# Designing an antibody against a DUF7253 domain-containing protein

A lysine stands out on the target, a DUF7253 domain-containing protein. It sits in a loop directly after a tryptophan, placing a positive charge beside a broad aromatic surface. The binder was an antibody Fv, numbered sequentially along each chain.

Target sequence: MARFYGIVGFGNTVEVRPGVMEDVIVEKPYYGDVLRPARSFEQGEKVISDVTASNRISVVADDYANENVFAIRFVEWKGVLWSVSNVEEQRPRLIFRLGEVYNGPRAPAPDSGDE

Starting design: VH: QVQLQQSGPGLVKPSGTLSLTCAVSGASIEDSLSLSWVRQSPGRGLEWIGGILLLELIFYSPSLKSRVTMSVDQPKNQFSLHLTSVTAADTAVYYCAREDNDGQYWGQGTLVTVSS VL: DIQLTQSPSSLSVSVGDRVTITCRASQAIRFFLAWYQQKPGKAPKLLLYAASILESGVPSRFSGSGSGTDFTLTISSLQPEDFATYYCQHDSLVSFFGGGTKVEIK

Modelled complex:
């Protein structure tokens, strides 16, 4: 039974104009499981941008995810984008270790107001 | 079987503190993905009060955060809610809830009445 | 803060009817919306999460759709055990519930 469903973001830095580099983000949804952390962190209530998650997310990977493992930037969980501090391959799964809140670029919305 | 058992007084005086405890049996509280409190009143429906994520991150409803505190007692496999400076508007049925990878579990509910 | 507006607030329906309940968010919440069923004297029961994914053990007559701001719960053929109050919830780090829709026997 999968308890995780969320967006994974993959990014590559490309030259969009001579001398101008930008990140191009591809976002795709994945199913999987939320894995509890190996060790709990102590923390108090903070603003969301200051928190770090330590859990892992296991997703059922498709060909795109397997081919773009090196490009992963974030995993969406609980409505927040988390940076990925580590990726393990356990085919057919990818296991992402979550880190700090991700504040980088996102893919453009494909439809206005409805993602 | 995972069960959540609530305890705490059902009557609280105005300006006092509402205190409730939720005891988890059949599973370790350490395996929780989230622990939360929700309340329900006849005039207001369901209202999320706050939650503890991964036994690490605590978030409160913006409307209640100045008066609410939640805590975990891991040795007793319990988590608790405290709401200060209560008024009649805080009269409600209070529920605790747990989510893990196997599902969601809810306490039986506790009617707390704020009255002189 | 996210406001969730459910409509209608109540329905009078018969067994076998198709039931449609809507939930509108005050700002875009993508697919982070859950649906709950609650019967009198009982705790809420999760039906769907991520707008359209059925919780384990929930009958397939329940379905959900929508993303962004407008969401729908549909019961394709109402059964006697489906008379209840239904709530939508924006489920994120901070959560909000809709006002509820009571589904009653006609």
């Amino acid at each position: 039974m999968a308890r995780f469903y969320g967006i994974v973001g993959f990014g590559n830095t490309v030259e969009v104009r001579p001398g101008v580099m930008e990140d191009v983000i591809v976002e795709k949804p994945y199913y999987g499981d939320v894995l509890r952390p190996a060790r709990s962190f102590e923390q108090g209530e903070k603003v969301i941008s200051d928190v770090t998650a330590s859990n892992r997310i296991s997703v059922v990977a498709d060909d795109y995810a397997n081919e773009n493992v090196f490009a992963i930037r974030f995993v969406e969980w609980k409505g927040v984008l988390w940076s990925v501090s580590n990726v393990e391959e356990q085919r057919p799964r990818l296991i992402f270790r979550l880190g700090e809140v991700y504040n980088g670029p996102r893919a453009p919305a494909p439809d206005s107001g409805d993602e | 079987q995972v069960q959540l058992q609530q305890s705490g007084p059902g009557l609280v005086k105005p300006s006092g503190t509402l205190s409730l405890t939720c005891a988890v049996s059949g599973a370790s509280i350490e395996d929780s993905l989230s622990l939360s409190w929700v309340r329900q009143s006849p005039g207001r429906g369901l209202e999320w009060i706050g939650g503890i994520l991964l036994l690490e991150l605590i978030f409160y409803s913006p409307s209640l955060k100045s008066r609410v505190t939640m805590s975990v007692d891991q040795p007793k496999n319990q988590f608790s809610l405290h709401l200060t400076s209560v008024t009649a508007a805080d009269t409600a049925v209070y529920y605790c809830a747990r989510e893990d990878n196997d599902g969601q579990y809810w306490g039986q509910g506790t009617l707390v009445t704020v009255s002189s | 803060d996210i406001q969730l507006t459910q409509s209608p607030s109540s329905l009078s329906v018969s067994v076998g009817d198709r039931v449609t309940i809507t939930c509108r968010a005050s700002q875009a919440i993508r697919f982070f919306l859950a649906w709950y069923q609650q019967k009198p004297g009982k705790a809420p029961k999760l039906l769907l999460y991520a707008a359209s994914i059925l919780e384990s053990g929930v009958p397939s007559r329940f379905s959900g759709s929508g993303s962004g701001t407008d969401f729908t719960l549909t019961i394709s053929s109402l059964q006697p055990e489906d008379f209840a109050t239904y709530y939508c919830q924006h489920d994120s780090l901070v959560s909000f519930f809709g006002g509820g829709t009571k589904v009653e026997i006609k």

The structures and binding effects described here were all predicted by computation, not measured.

At the start, that lysine, target K78, formed salt bridges with heavy E99 and light D91. Heavy CDR-H2 lay against target W77, while the light chain covered target Y5, I7 and E76. Each variant was built on the best design so far, called the working design, and compared with it. Residues not labelled heavy or light belong to the target.

## Variant 1: heavy L57->M / light R30->T / light S92->E

This variant ranked lower than the starting design and was dropped. In CDR-L1, light R30 had formed a salt bridge with E76, although it lay near the like-charged R106. Light S92 in CDR-L3 had hydrogen-bonded to the K78 backbone, and heavy L57 in CDR-H2 had only grazed T52 and W82. Threonine cannot make a salt bridge, which may have mattered, but the variant's pose was too uncertain to read new contacts.

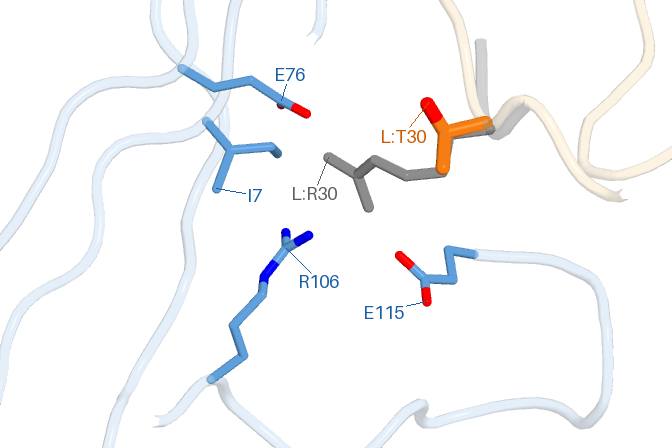
Light R30->T, with the variant laid onto the earlier pose, is shown near target I7, E76 and R106 (old side chain gray, new orange, target blue). Each close-up shows one of several predicted models, with close polar atoms joined by dashes; some don't hold up in repeat predictions, and the text doesn't count them.

## Variant 2: heavy L53->F / heavy E56->K / heavy Y60->V

Predicted binding was essentially unchanged, so the starting design stayed. All these positions lie in CDR-H2. Heavy F53 kept the leucine's packing on K78 but not on W77, heavy K56 lost the glutamate's hydrogen bond to target S54, and heavy position 60 made no lasting contact with either side chain. The pose shifted and heavy E30 gained a salt bridge with R39, perhaps offsetting the losses.

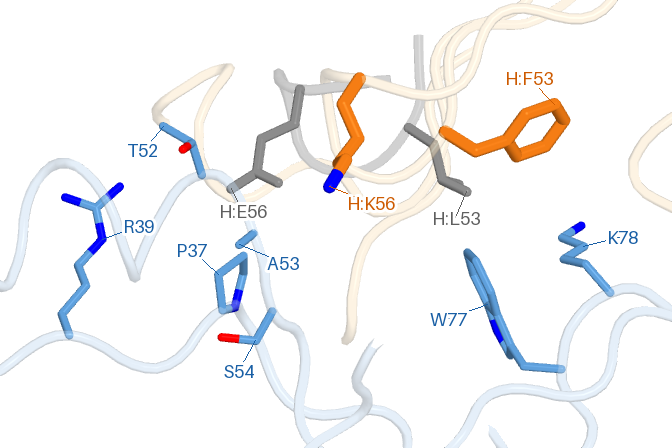
Heavy E56->K and L53->F are shown with target A53, S54, W77 and K78.

## Variant 3: heavy D100->N / heavy Q104->L

The design scored about level with the start and was not kept. Both CDR-H3 positions only brushed R3, before and after. Although the pose moved, these side chains were probably too peripheral for their charge or polarity to matter much.

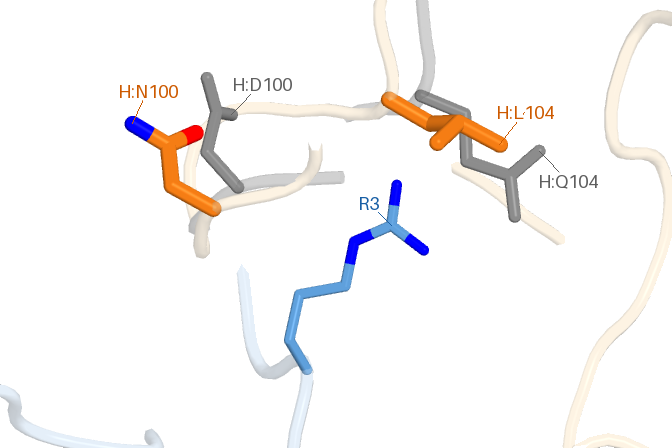
Heavy D100->N and Q104->L are shown with target R3.

## Variant 4: heavy L54->V / light S56->A

The modelled interaction got stronger, and this became the working design. In CDR-H2, heavy V54 retained the leucine's packing on N55 and W77 and added P37. Nearby, heavy E56 settled against target A53 and S54 and hydrogen-bonded to the S54 backbone. Light position 56 in CDR-L2 gave up only a faint contact with M1. The shorter valine may have let its loop fit more closely, though neither mutation was tested alone.

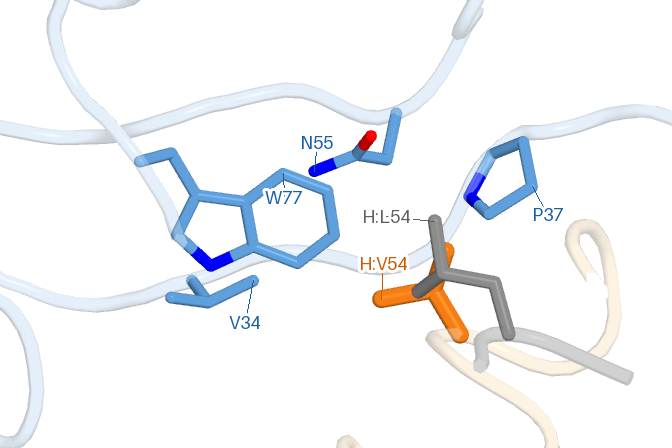
Heavy L54->V is shown with target P37, N55 and W77.

## Variant 5: heavy S34->L / heavy I58->T / light F32->Y / light I53->R

Predicted binding improved, and all these mutations were carried forward. In CDR-L1, light F32 had packed against E76 and G79. The tyrosine packed against G6 and E76 and hydrogen-bonded to both E76 and the I7 backbone. Its hydroxyl plausibly suited this mixed surface, allowing polar contacts while keeping the ring.

Light R53 in CDR-L2 extended its position's packing from Y5 to Y31. Heavy L34 in CDR-H1 came just within reach of K78, while heavy T58 in CDR-H2 lost the isoleucine's packing on G44. The pose also shifted, bringing heavy L57 onto W82, so the credit cannot go to one mutation.

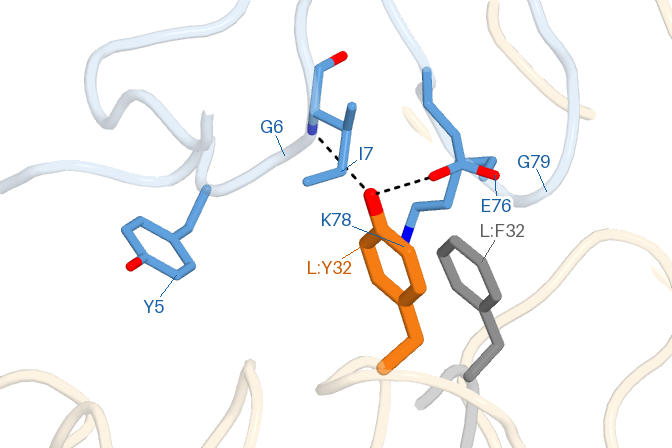
Light F32->Y is shown with target G6, I7, E76 and G79.

## Variant 6: heavy V54->S / heavy L57->P / light R30->Q / light L93->E

This combination scored below the working design and was discarded. In a shifted pose, serine at heavy 54 lost the packing on W77, and proline at heavy 57 lost V51 and W82. Stripping this nonpolar contact from CDR-H2 was a likely cause. Light Q30 removed a positive charge near R106 but made only faint contacts. In CDR-L3, light E93 preserved the backbone hydrogen bond with K78 and the packing on V80, and added G79.

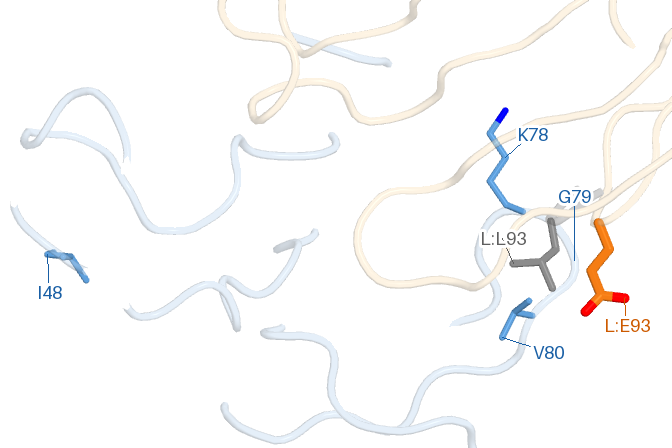
Light L93->E is shown with target K78, G79 and V80.

## Variant 7: heavy V54->L / light V94->P

The pair ranked higher and became the working design. Heavy position 54, now leucine again, packed on W77 as the valine had, and light position 94 in CDR-L3 had no stable target contact in either form. These contacts did not explain the gain. Proline may have reshaped its loop: the pose shifted, light Y32 and Y49 reached Y5, and light F31 reached Y31, although light R53 left Y5 and light L93 left V80.

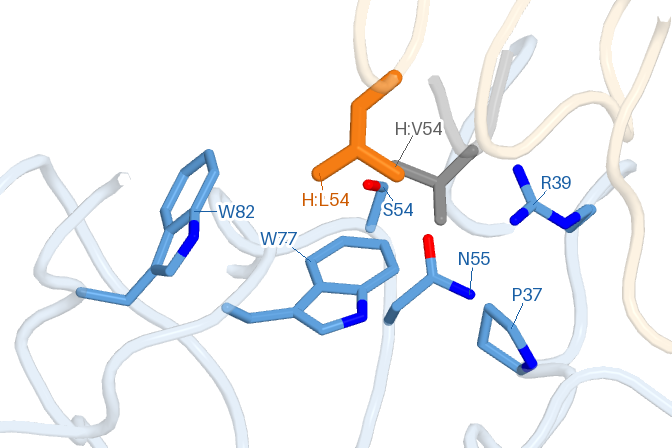
Heavy V54->L is shown with target N55, W77 and W82.

## Variant 8: heavy L33->V / heavy F59->Y / heavy N101->S / light Y32->M

Predicted binding was sharply reduced, and the working design stood. Light M32 merely skimmed E76 and G79, losing the tyrosine's hydrogen bonds and its packing from Y5 to I7. Heavy V33 in CDR-H1 kept W77 but no longer reached V34. Heavy S101 in CDR-H3 lost a hydrogen bond to the V34 backbone and gained one with the M1 backbone. Heavy Y59 in CDR-H2 packed on V80 as before. The missing light-chain tyrosine was the most conspicuous suspect.

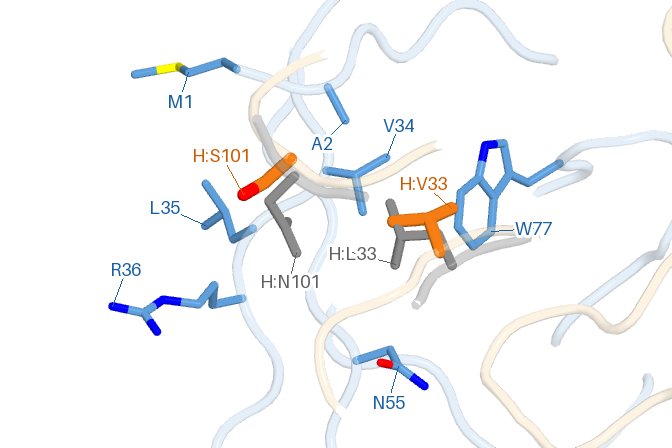
Heavy N101->S and L33->V are shown with target M1, A2, V34 and W77.

## Variant 9: heavy L33->M / heavy L53->S / light Y32->T

The modelled interaction became much weaker, so these mutations were left behind. Heavy M33 preserved the packing on V34 and W77, but heavy S53 gave up the leucine's packing on W77 and K78. Light T32 made no lasting contact, and the pose moved. Both replacements of light Y32 had now accompanied large drops, suggesting that the position needed a long, hydrogen-bonding aromatic side chain, though neither was tested alone.

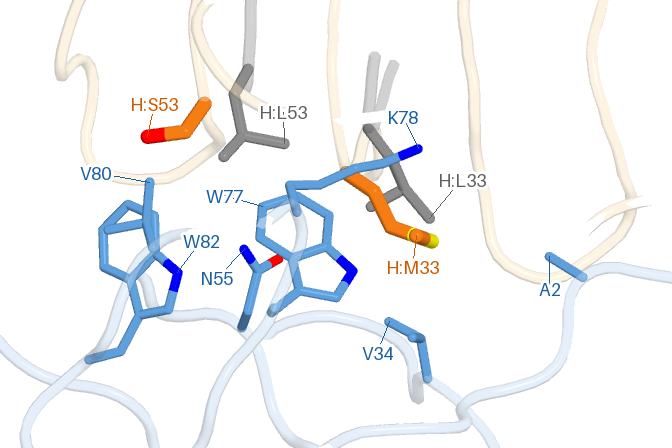
Heavy L33->M and L53->S are shown with target V34, W77, K78 and W82.

## Variant 10: heavy L54->F / heavy E56->I / heavy Q104->E

This set scored above the working design and replaced it. Where leucine had packed only on W77, heavy F54 also reached target A53, N55, W82 and L98. Heavy I56 packed on A53 and W82, where the glutamate had made no stable contact. Together, the ring and the branched side chain probably covered this largely hydrophobic patch more completely.

Heavy position 104 stayed out of contact. Elsewhere, heavy L34 packed on K78, heavy L53 reached V80 and heavy E99 gained a salt bridge with R3, while some light-chain packing on Y5 and Y31 was lost.

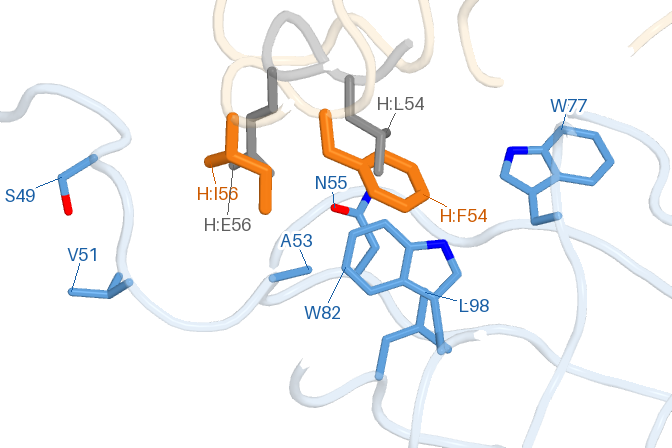
Heavy L54->F and E56->I are shown with target A53, N55, W77, W82 and L98.

## Variant 11: heavy E30->M / heavy F54->M

Predicted binding fell, and neither mutation was kept. Heavy M54 still packed on N55, W77 and W82 but missed A53 and L98, suggesting that a flexible chain covered the patch less well than a ring. Heavy M30 in CDR-H1 lost faint contacts with P37 and R39. The salt bridge between heavy E99 and R3 also disappeared.

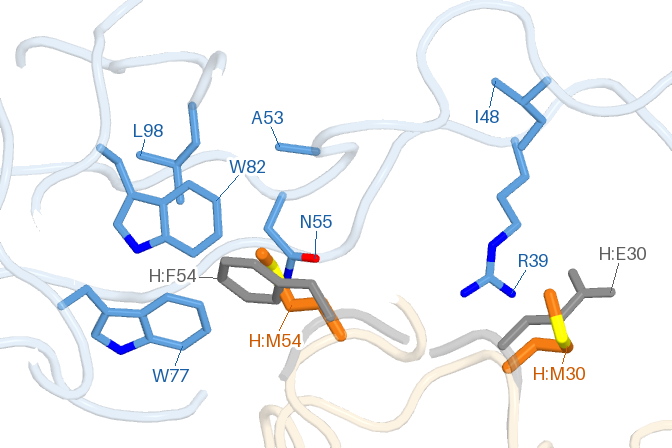
Heavy F54->M and E30->M are shown with target R39, A53, W77, W82 and L98.

## Variant 12: heavy L57->Q / light F31->D / light Y49->L

This variant ranked far lower and was set aside. Light F31 in CDR-L1 had spread across Y5, G6, I7 and P29, whereas the aspartate only packed against and hydrogen-bonded to Y5. In the framework, light L49 lost most of the tyrosine's contact with R3. Heavy Q57 kept W82 but lost V80. New polar contacts, including a salt bridge from light R30 to E76, apparently could not make up for the lost packing.

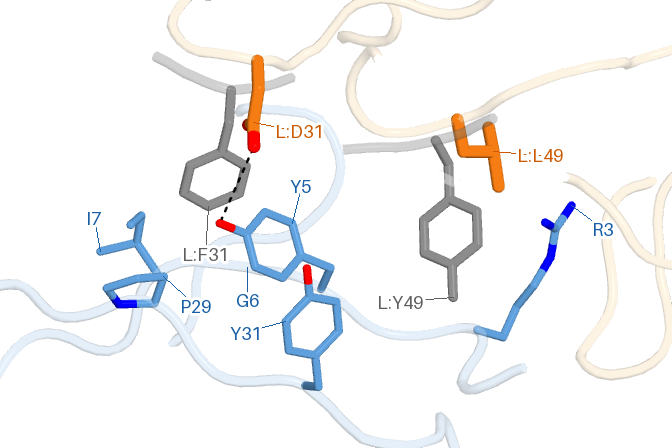
Light F31->D and Y49->L are shown with target R3, Y5, G6, I7 and P29.

## Variant 13: heavy L53->V / heavy E99->Q / heavy N101->D / light L93->R

The ranking hardly moved, and the working design was retained. Heavy V53 held W77 and K78 but lost V80 and W82. In CDR-H3, heavy Q99 exchanged salt bridges with R3 and K78 for a hydrogen bond to K78. Heavy D101 lost its bond to V34 but gained a salt bridge with R36 and a backbone hydrogen bond with A2. Light R93 moved its contacts from K78 to G79. Gains and losses may have balanced.

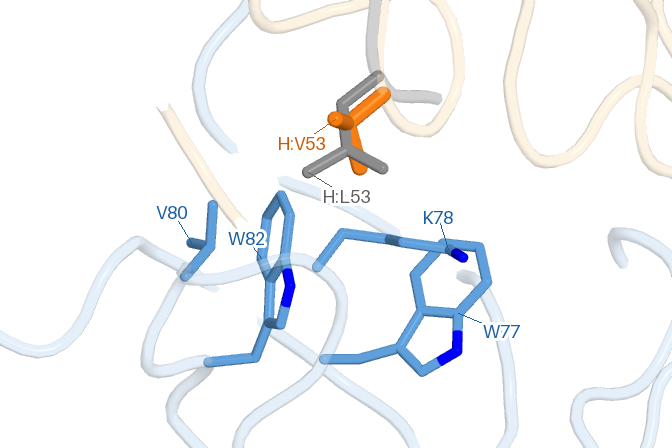
Heavy L53->V is shown with target W77, K78, V80 and W82.

## Variant 14: heavy L33->R / heavy L34->P / heavy F54->K / light S92->T

The modelled interaction weakened, and the variant was dropped. Heavy K54 kept only W82 of the phenylalanine's partners, probably because a charged side chain suited the hydrophobic patch poorly. Heavy R33 traded packing on V34 for a hydrogen bond to its backbone, and the salt bridge from heavy D31 to R36 vanished. Heavy P34 added W77 and light T92 packed on K78 and G79, but these gains apparently fell short.

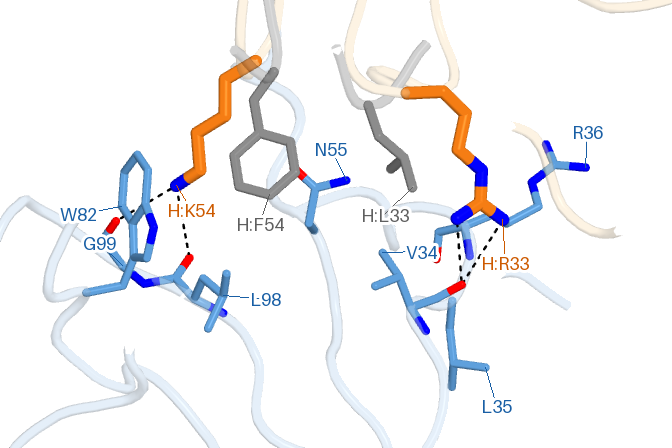
Heavy F54->K and L33->R are shown with target V34, R36, W82 and L98.

## Variant 15: light D91->R / light S92->I

Predicted binding dropped steeply, leaving the working design in place. In CDR-L3, light D91 had formed a salt bridge with K78, and the arginine put a positive charge beside that lysine instead. Light position 92 only grazed K78 and G79 with either side chain, and heavy L34 lost its packing on K78. Turning attraction into repulsion was the likeliest cause.

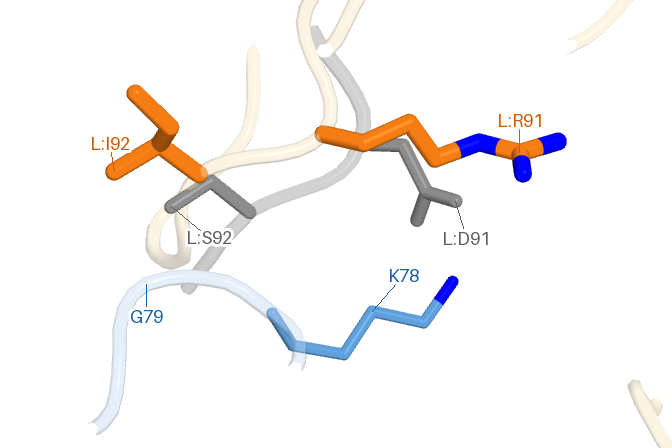
Light D91->R and S92->I are shown with target K78 and G79.

## The final design

The best design was variant 10, which ranked far above the start and had a confidently predicted interface. It carried heavy S34->L / L54->F / E56->I / I58->T / Q104->E and light F32->Y / I53->R / S56->A / V94->P.

Final design: VH: QVQLQQSGPGLVKPSGTLSLTCAVSGASIEDSLLLSWVRQSPGRGLEWIGGILFLILTFYSPSLKSRVTMSVDQPKNQFSLHLTSVTAADTAVYYCAREDNDGEYWGQGTLVTVSS VL: DIQLTQSPSSLSVSVGDRVTITCRASQAIRFYLAWYQQKPGKAPKLLLYAASRLEAGVPSRFSGSGSGTDFTLTISSLQPEDFATYYCQHDSLPSFFGGGTKVEIK

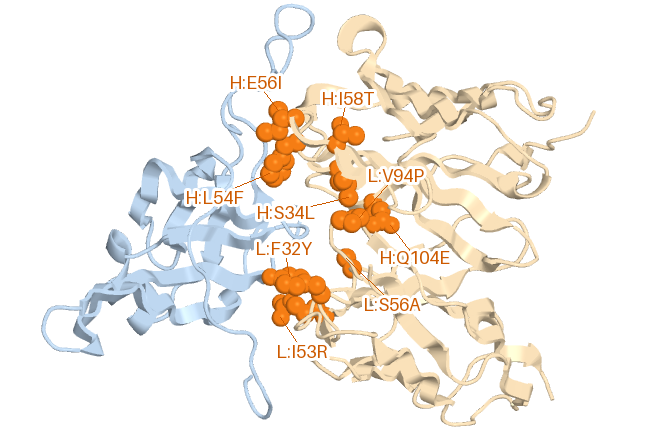
The whole final complex is shown with the target pale blue, the binder pale orange and side chains that differ from the start as orange spheres.

## What this target wants from a binder

Most mutations were tested in groups, so these preferences are inferences. The predictions favored hydrophobic cover over target W77, V80, W82 and L98, supplied by phenylalanine at heavy 54 and aliphatic side chains at heavy 53, 56 and 57. Over target Y5 to I7 they favored aromatic rings, with phenylalanine at light 31 and tyrosine at light 32, the latter also hydrogen-bonding to E76 and the I7 backbone.

Beside target K78, the predictions favored an acidic residue at light 91. Heavy E99 paired with K78 and R3 too, but its charge appeared dispensable when other mutations accompanied its loss. The changes to avoid were a positive charge at light 91, loss of the rings at light 31 and 32, and polar or charged replacements at heavy 53, 54 and 57.